Editing a minibinder against a DUF960 family protein

The target is a DUF960 family protein from Turicibacter sanguinis. Its site is largely helical, with hydrophobic side chains set among polar ones, and is bordered by a strand and a loop. All structures and outcomes here are computed rather than measured, with changes in binding reflecting how a structure prediction model rates each variant's interface.

Target sequence: MKRYLTSGVNEKVPIQIQLFCWNEYDKCNQNQESDYLHIFRIEAIQEVVGYKLNIIHEQEQPLYSCSHQINWNSLIDVDKIYIIKQDDYEIMLLAEEY

Starting binder, 63 residues: STMFYEILGQPVRIARKGDKYEVEVYYDDDGEETKRTLEFDANEYDMVEIADAVIEDIKDYLQ

Modelled complex:
């Protein structure tokens, strides 16, 4: 299985967030109830000093949603990432690239 | 289970083994492959923290 990412992901998504999303996807894919489309919504949660990120992993079939708060103090210019599973490859892309 | 990534140009393998993540980073030292292994308590580290630690280890190794 070949795994790809777009130039948009490479430019805008920090590697830490890429790895987080791949790991969450891989956990779902291993239980064989994984959809072909995985959605990661990224929300900033304002704190007294800086903020945290809330990353919501979603799929439709079967319906699944899980929220994760992570410590992150850099500005991120991405609010939605997709991972698409195909027969012979997987690709991470920005929602606007879909 | 074992997952494969690339971080700062280095192949990385991450496997969950019980309560730990085992991270292996592969280097090419003059045509020979070498491997560094890191371990993280999965109850204390999320993947973002692990990625940060791996990035720093790679930077230190290549320095």
């Amino acid at each position: 299985m070949k795994r790809y990412l777009t130039s948009g992901v490479n430019e805008k998504v920090p590697i830490q967030i890429q790895l987080f999303c791949w790991n969450e996807y891989d956990k779902c894919n291993q239980n064989q109830e994984s959809d072909y489309l995985h959605i990661f919504r990224i929300e900033a949660i304002q704190e007294v000093v800086g903020y945290k990120l809330n990353i919501i992993h979603e799929q439709e079939q079967p319906l699944y949603s899980c929220s994760h708060q992570i410590n992150w103090n850099s500005l991120i210019d991405v609010d939605k990432i997709y991972i698409i599973k195909q027969d012979d490859y997987e690709i991470m892309l920005l929602a606007e690239e879909y | 289970s074992t997952m494969f990534y690339e971080i700062l140009g280095q192949p990385v393998r991450i496997a969950r083994k019980g309560d730990k993540y085992e991270v292996e980073v592969y280097y090419d030292d003059d045509g020979e492959e070498t491997k560094r292994t890191l371990e993280f308590d999965a109850n204390e580290y999320d993947m973002v923290e692990i990625a940060d630690a791996v990035i720093e280890d790679i930077k230190d190794y290549l320095q």

The starting binder approaches with its first strand and its helix. From the strand, Met3, Tyr5 and Ile7 reach target Asp26, Trp22 and Leu19. From the helix, Met47 lies against target Leu19, Phe20 and Asn23, while Val48, Ala51, Asp52 and Ile55 gather around target Gln16. Edits always refer to the binder, and each design is built on and compared with the best design so far.

1. Asp52Tyr/Ile55Met changes two helix residues that meet target Gln16, Asp52 through a hydrogen bond and Ile55 through packing. Introduced into this binder, the pair is a large setback for predicted binding. The model cannot place the binder reliably, so there are no new contacts to read. An aromatic ring may be a poor substitute for a short hydrogen-bonding group, though either edit could be responsible.

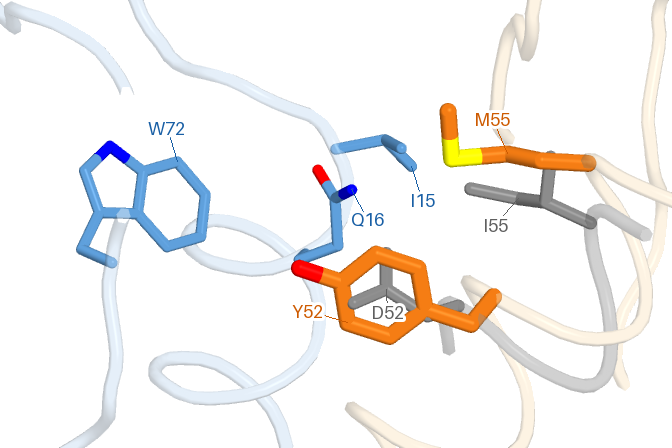
Asp52Tyr/Ile55Met near target Ile15, Gln16 and Trp72, with old side chains in gray, new ones in orange and target residues in blue. Only one of the repeated predictions is pictured each time, with dashes for its possible hydrogen bonds; a bond that most other predictions lack is treated as absent in the text.

2. Met3Leu/Ile7Leu alters the first strand, where Met3 rests against target Asp26 and Ile7 against target Leu19. With these edits, the modelled complex seems more loosely bound. Its arrangement is uncertain, and since both positions remain hydrophobic, any explanation would probably lie in side-chain shape.

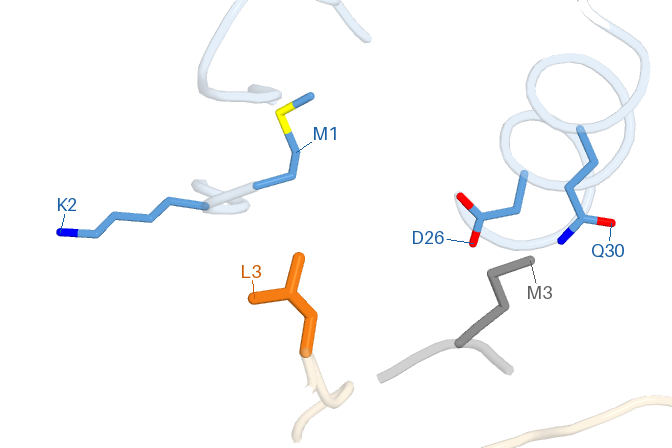
Met3Leu, with the variant laid onto the earlier design's pose, near target Asp26 and Gln30.

3. Tyr5Met/Asp52Asn replaces the strand tyrosine that touches target Leu19 and Trp22, and the aspartate bonded to target Gln16. Introducing the pair is expected to raise binding greatly, and this becomes the best design so far. Met5 keeps Leu19, and Asn52 keeps the hydrogen bond without the charge. Binder Met3 shifts from Asp26 to Trp22, while binder Ile14 takes over from Ile7 at Leu19. Removing the ring may let the strand settle, and a neutral amide may cost less to bury than a carboxylate, but the two effects cannot be separated.

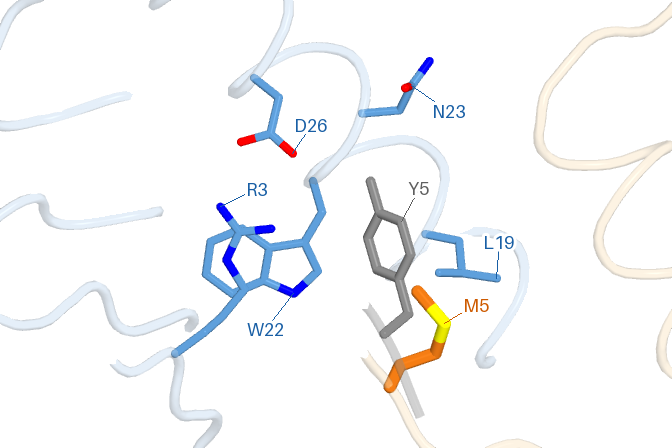
Tyr5Met near target Leu19, Trp22, Asn23 and Asp26.

4. Val48Ile adds one carbon to a helix residue nestled among target Gln16, Phe20, Ile70 and Trp72. The model estimates that this sharply diminishes binding. Ile48 retains the first three partners but loses Trp72. I infer that valine already fills the space, and that even a slightly longer side chain spoils the fit.

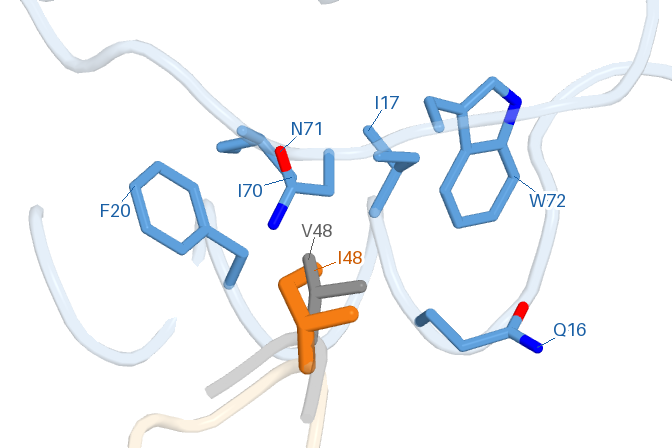
Val48Ile among target Gln16, Phe20, Ile70 and Trp72.

5. Ser1Asn/Asp46Ser changes two loop residues: Ser1 hydrogen-bonds to target Gln30, and Asp46 grazes target Ile70. In this variant, the binder's predicted hold on the target is much weaker. No dependable complex emerges. The bond to Gln30 or the loop near the helix could be disturbed, but I cannot tell which.

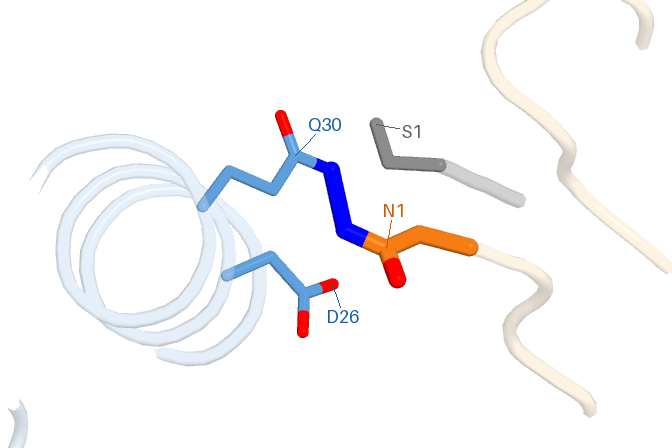
Ser1Asn near target Asp26 and Gln30.

6. Tyr21Thr shortens a residue on the third strand that, in the best design so far, hydrogen-bonds to target Asn23. In terms of computed binding, it is a long step backward. Thr21 makes no lasting contact with the target, and binder Met3 also loses its contact with Asn23. Threonine has a hydroxyl too, but apparently it takes the length of tyrosine to reach across.

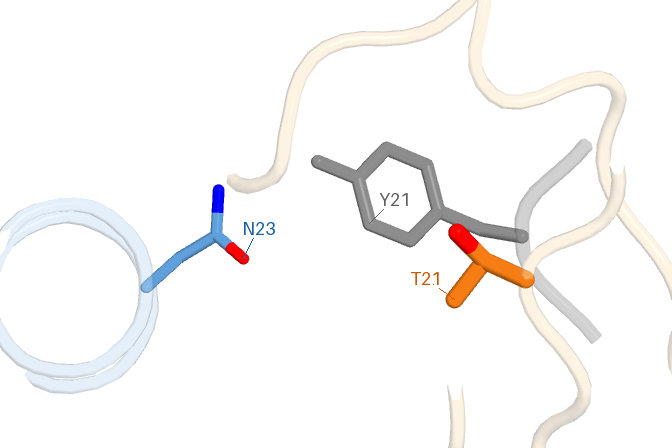
Tyr21Thr near target Asn23.

7. Glu6Phe/Ile55Leu replaces a strand glutamate that brushes target Ile15 and the helix isoleucine lying against target Gln16. Together they are a major setback for predicted binding, and the binder's position becomes uncertain. This is the second costly pair to alter Ile55, which suggests its shape matters, although trading a charge for a ring at position 6 could equally be the cause.

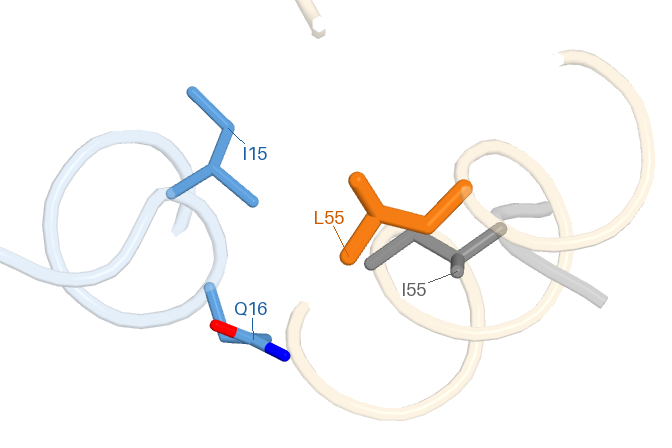
Ile55Leu near target Ile15 and Gln16.

8. Tyr21Arg/Asn52Tyr replaces two hydrogen-bonding residues, the partners of target Asn23 and Gln16 respectively. The modelled complex seems far more loosely bound, with no trustworthy arrangement. Both new side chains can form hydrogen bonds, but presumably one or both lack the geometry these amides need.

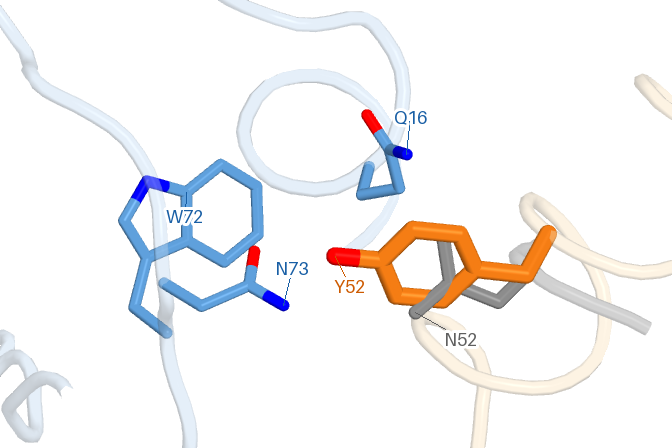
Asn52Tyr near target Gln16, Trp72 and Asn73.

9. Ile14Phe/Val48Ile enlarges the second-strand residue touching target Leu19 and the valine among target Gln16, Phe20, Ile70 and Trp72. The combination is expected to lower binding greatly. Phe14 still meets Leu19, and binder Met5 and Ile55 pick up target Ile15, but Ile48 again loses Trp72 and binder Met3 loses Asn23. Val48Ile was very costly on its own, so it may account for the result without any fault in Phe14.

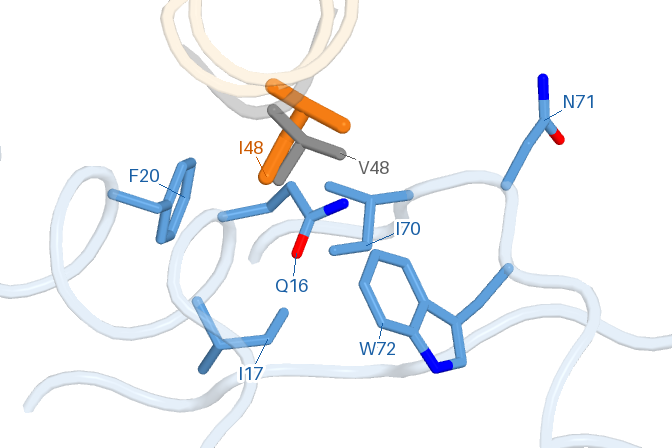
Val48Ile, in the design that also carries Ile14Phe, near target Gln16, Phe20, Ile70 and Trp72.

10. Phe4Asn/Asp46Asn changes a strand phenylalanine with no persistent target contact and the loop aspartate that skims target Ile70. The model estimates that this boosts binding, and both edits are carried forward. Asn4 stays clear of the target, Asn46 lightly touches Phe20 as well as Ile70, and binder Ile14 lets go of Leu19. A neutral amide may suit that hydrophobic edge better than a charge, though the contacts change little and Asn4 could contribute indirectly.

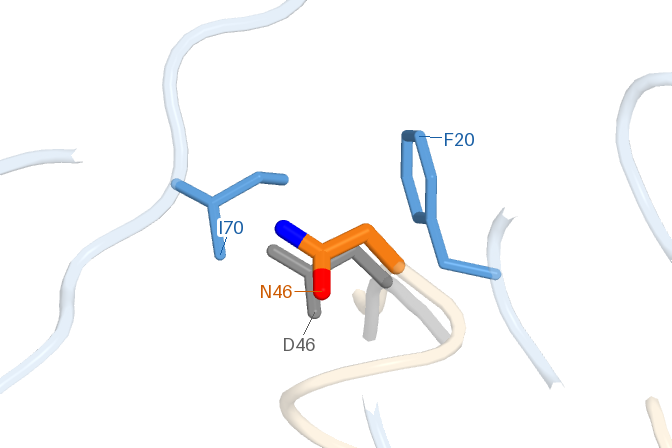
Asp46Asn near target Phe20 and Ile70.

11. Met5Ile puts a branched side chain where methionine leans on target Leu19. The predicted hold on the target is essentially unchanged, so Met5 stays for this round. Ile5 touches both Ile15 and Leu19, binder Ile14 regains Leu19, and binder Tyr21 packs against Asn23. The added contacts bring no evident benefit, which suggests this position needs little beyond reaching Leu19.

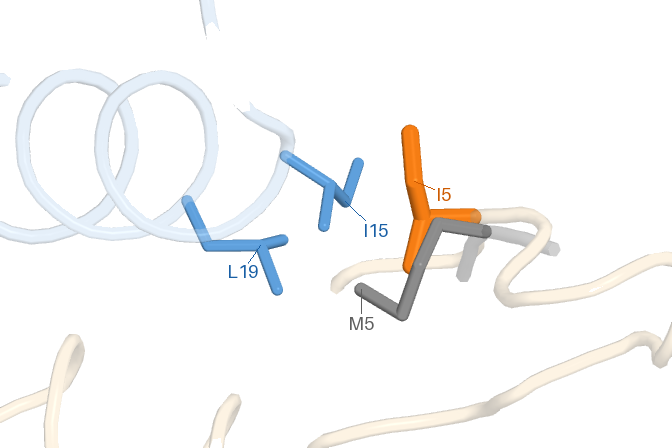
Met5Ile near target Ile15 and Leu19.

12. Met3Ile makes the same swap at the residue lying against target Trp22 and Asn23. For computed binding it is neither a gain nor a loss, and it is not kept. Ile3 holds both partners and adds Leu19, while binder Met5 reaches Ile15 and binder Ile14 reaches Leu19. Either hydrophobic side chain seems able to cover the tryptophan.

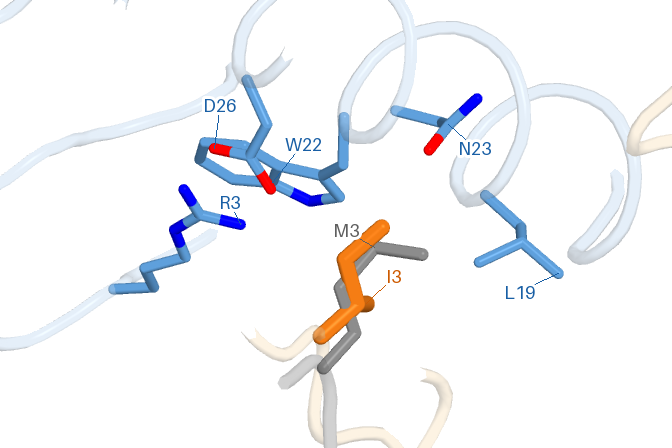
Met3Ile near target Leu19, Trp22 and Asn23.

13. Ala51Arg puts a long, charged side chain in place of the helix methyl group that touches target Gln16. It is a severe setback for predicted binding, and the model no longer settles on a placement. The binder's helix probably runs too close to the target here to accommodate arginine's bulk and charge.

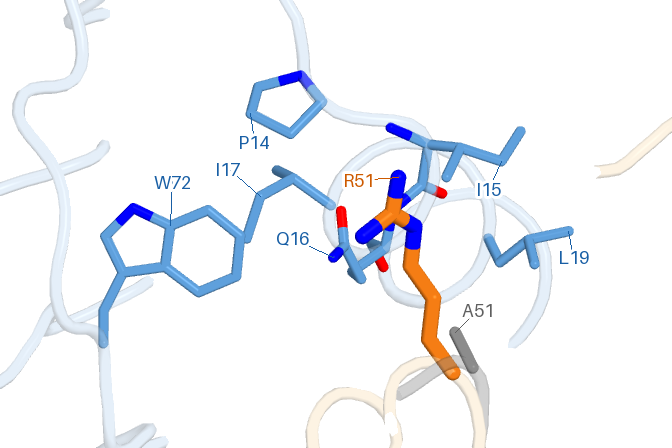
Ala51Arg, with the variant laid onto the earlier design's pose, near target Ile15, Gln16 and Leu19.

14. Met3Ser/Glu6Asp shortens two strand residues, Met3 against target Trp22 and Asn23, and Glu6 at the fringe of target Ile15. The modelled complex seems much more loosely bound, and its geometry is unreliable. Serine would offer Trp22 little of the cover that methionine or isoleucine gives, though aspartate, which is poorly suited to strands, may also be involved.

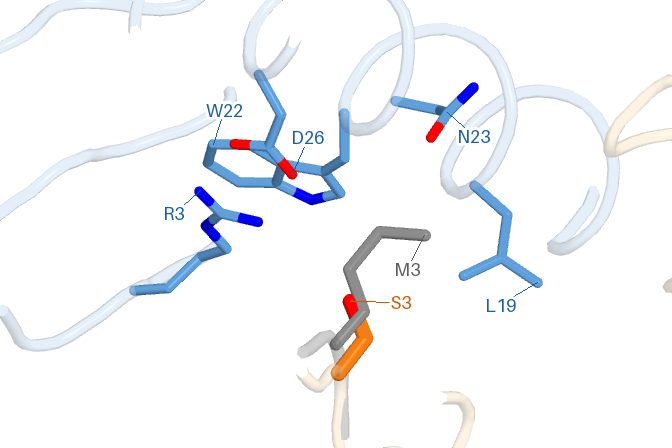
Met3Ser near target Leu19, Trp22 and Asn23.

15. Asn46Leu/Ala51Val adds hydrophobic bulk at the loop residue brushing target Phe20 and Ile70, and at the alanine against target Gln16. Introducing both is expected to lower binding steeply. There is no reliable complex to inspect. Leucine may upset a loop that prefers a small polar residue, or valine may crowd the interface; this design alone cannot decide.

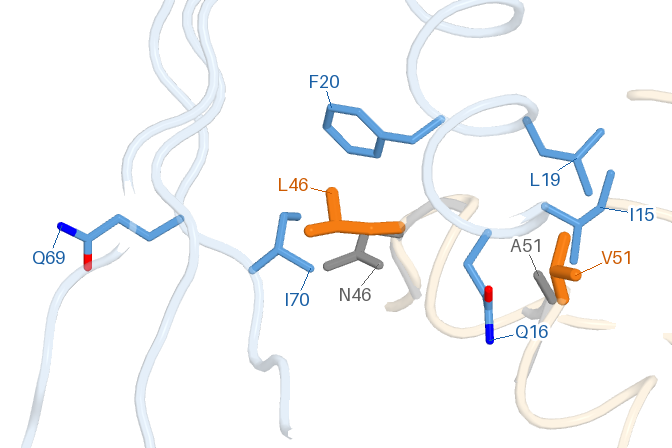
Asn46Leu/Ala51Val, with the variant laid onto the earlier design's pose, near target Gln16, Leu19, Phe20 and Ile70.

16. Met5Thr places a short, partly polar side chain at the strand position touching target Leu19. The model estimates that it boosts binding, making this the best design so far. Thr5 still meets Leu19 and no new partner appears, so the contacts do not explain the gain. Since isoleucine was neutral, branching alone is an unlikely reason; threonine's smaller size or its hydroxyl may help.

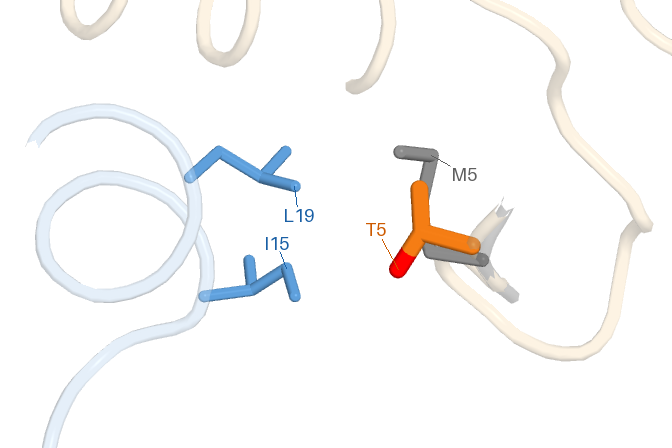
Met5Thr near target Ile15 and Leu19.

17. Met3Asn/Asn52Gly replaces the methionine against target Trp22 and Asn23, and strips away the side chain bonded to target Gln16. The binder's predicted hold is far weaker, and its placement is in doubt. Position 3 loses its hydrophobic character, while glycine removes the amide and may loosen the helix. Either could be enough.

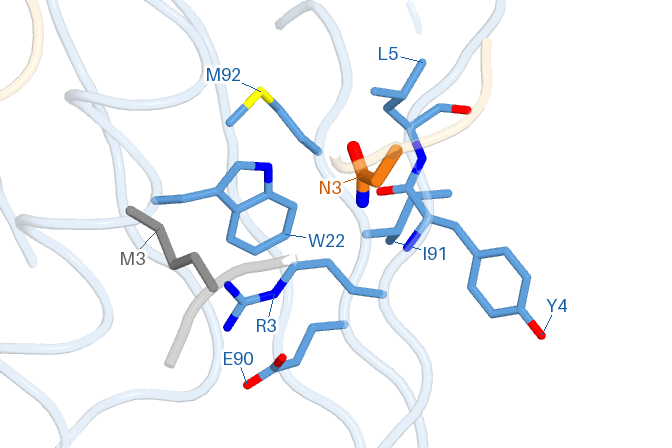
Met3Asn, with the variant laid onto the earlier design's pose, near target Arg3, Tyr4, Leu5 and Trp22.

18. Asn4Tyr/Ala51Val changes a strand residue that stays off the target and the alanine touching target Gln16. In computed binding it is about level with the best design so far, and it is not adopted. Tyr4 also stays off the target, while Val51 touches Leu19 as well as Gln16. Valine can therefore fit here, which points toward Leu46 as the trouble in design 15, although the two designs also differ at positions 4 and 5.

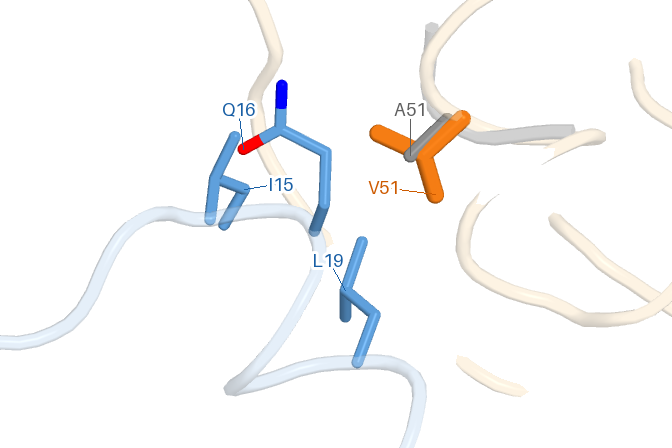
Ala51Val near target Ile15, Gln16 and Leu19.

The best design overall is design 16, which carries Phe4Asn/Tyr5Thr/Asp46Asn/Asp52Asn. It is predicted to bind far better than the starting binder, and its interface is modelled with confidence.

Final sequence: STMNTEILGQPVRIARKGDKYEVEVYYDDDGEETKRTLEFDANEYNMVEIANAVIEDIKDYLQ

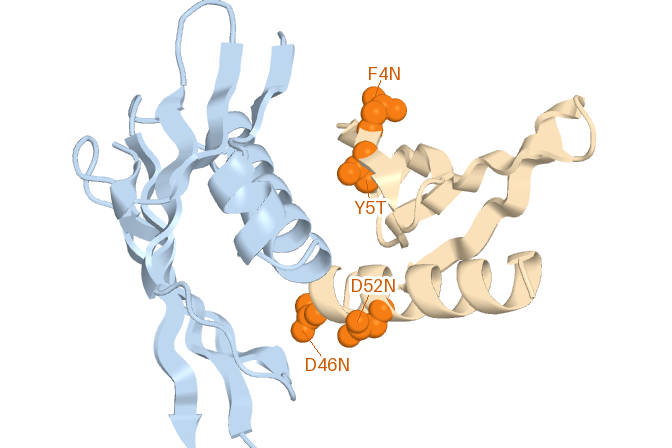
The final complex, with the target in pale blue, the binder in pale orange and the side chains that differ from the start as orange spheres.

The predictions favor a close-fitting binder helix. Met47, never varied, covers target Leu19, Phe20 and Asn23, and Val48 suits the space among target Gln16, Phe20, Ile70 and Trp72, where isoleucine is already too much. Around target Gln16, they favor a small residue at 51, alanine or valine but not arginine, with Asn52 supplying a hydrogen bond and Ile55 packing alongside. Asparagine is also preferred at 46, though the evidence for 46, 52 and 55 comes only from paired edits.

On the strands, the predictions favor methionine or isoleucine at 3 against target Trp22, a compact threonine at 5 against target Leu19, and the long reach of Tyr21 to target Asn23, with Ser1 retaining its bond to target Gln30. Shortening Tyr21 is best avoided, and so, on less direct evidence, are small polar residues at 3, leucine at 46, and tyrosine or glycine at 52. Extra contacts alone bring no predicted gain here; fit and well-placed neutral polar groups seem to matter more.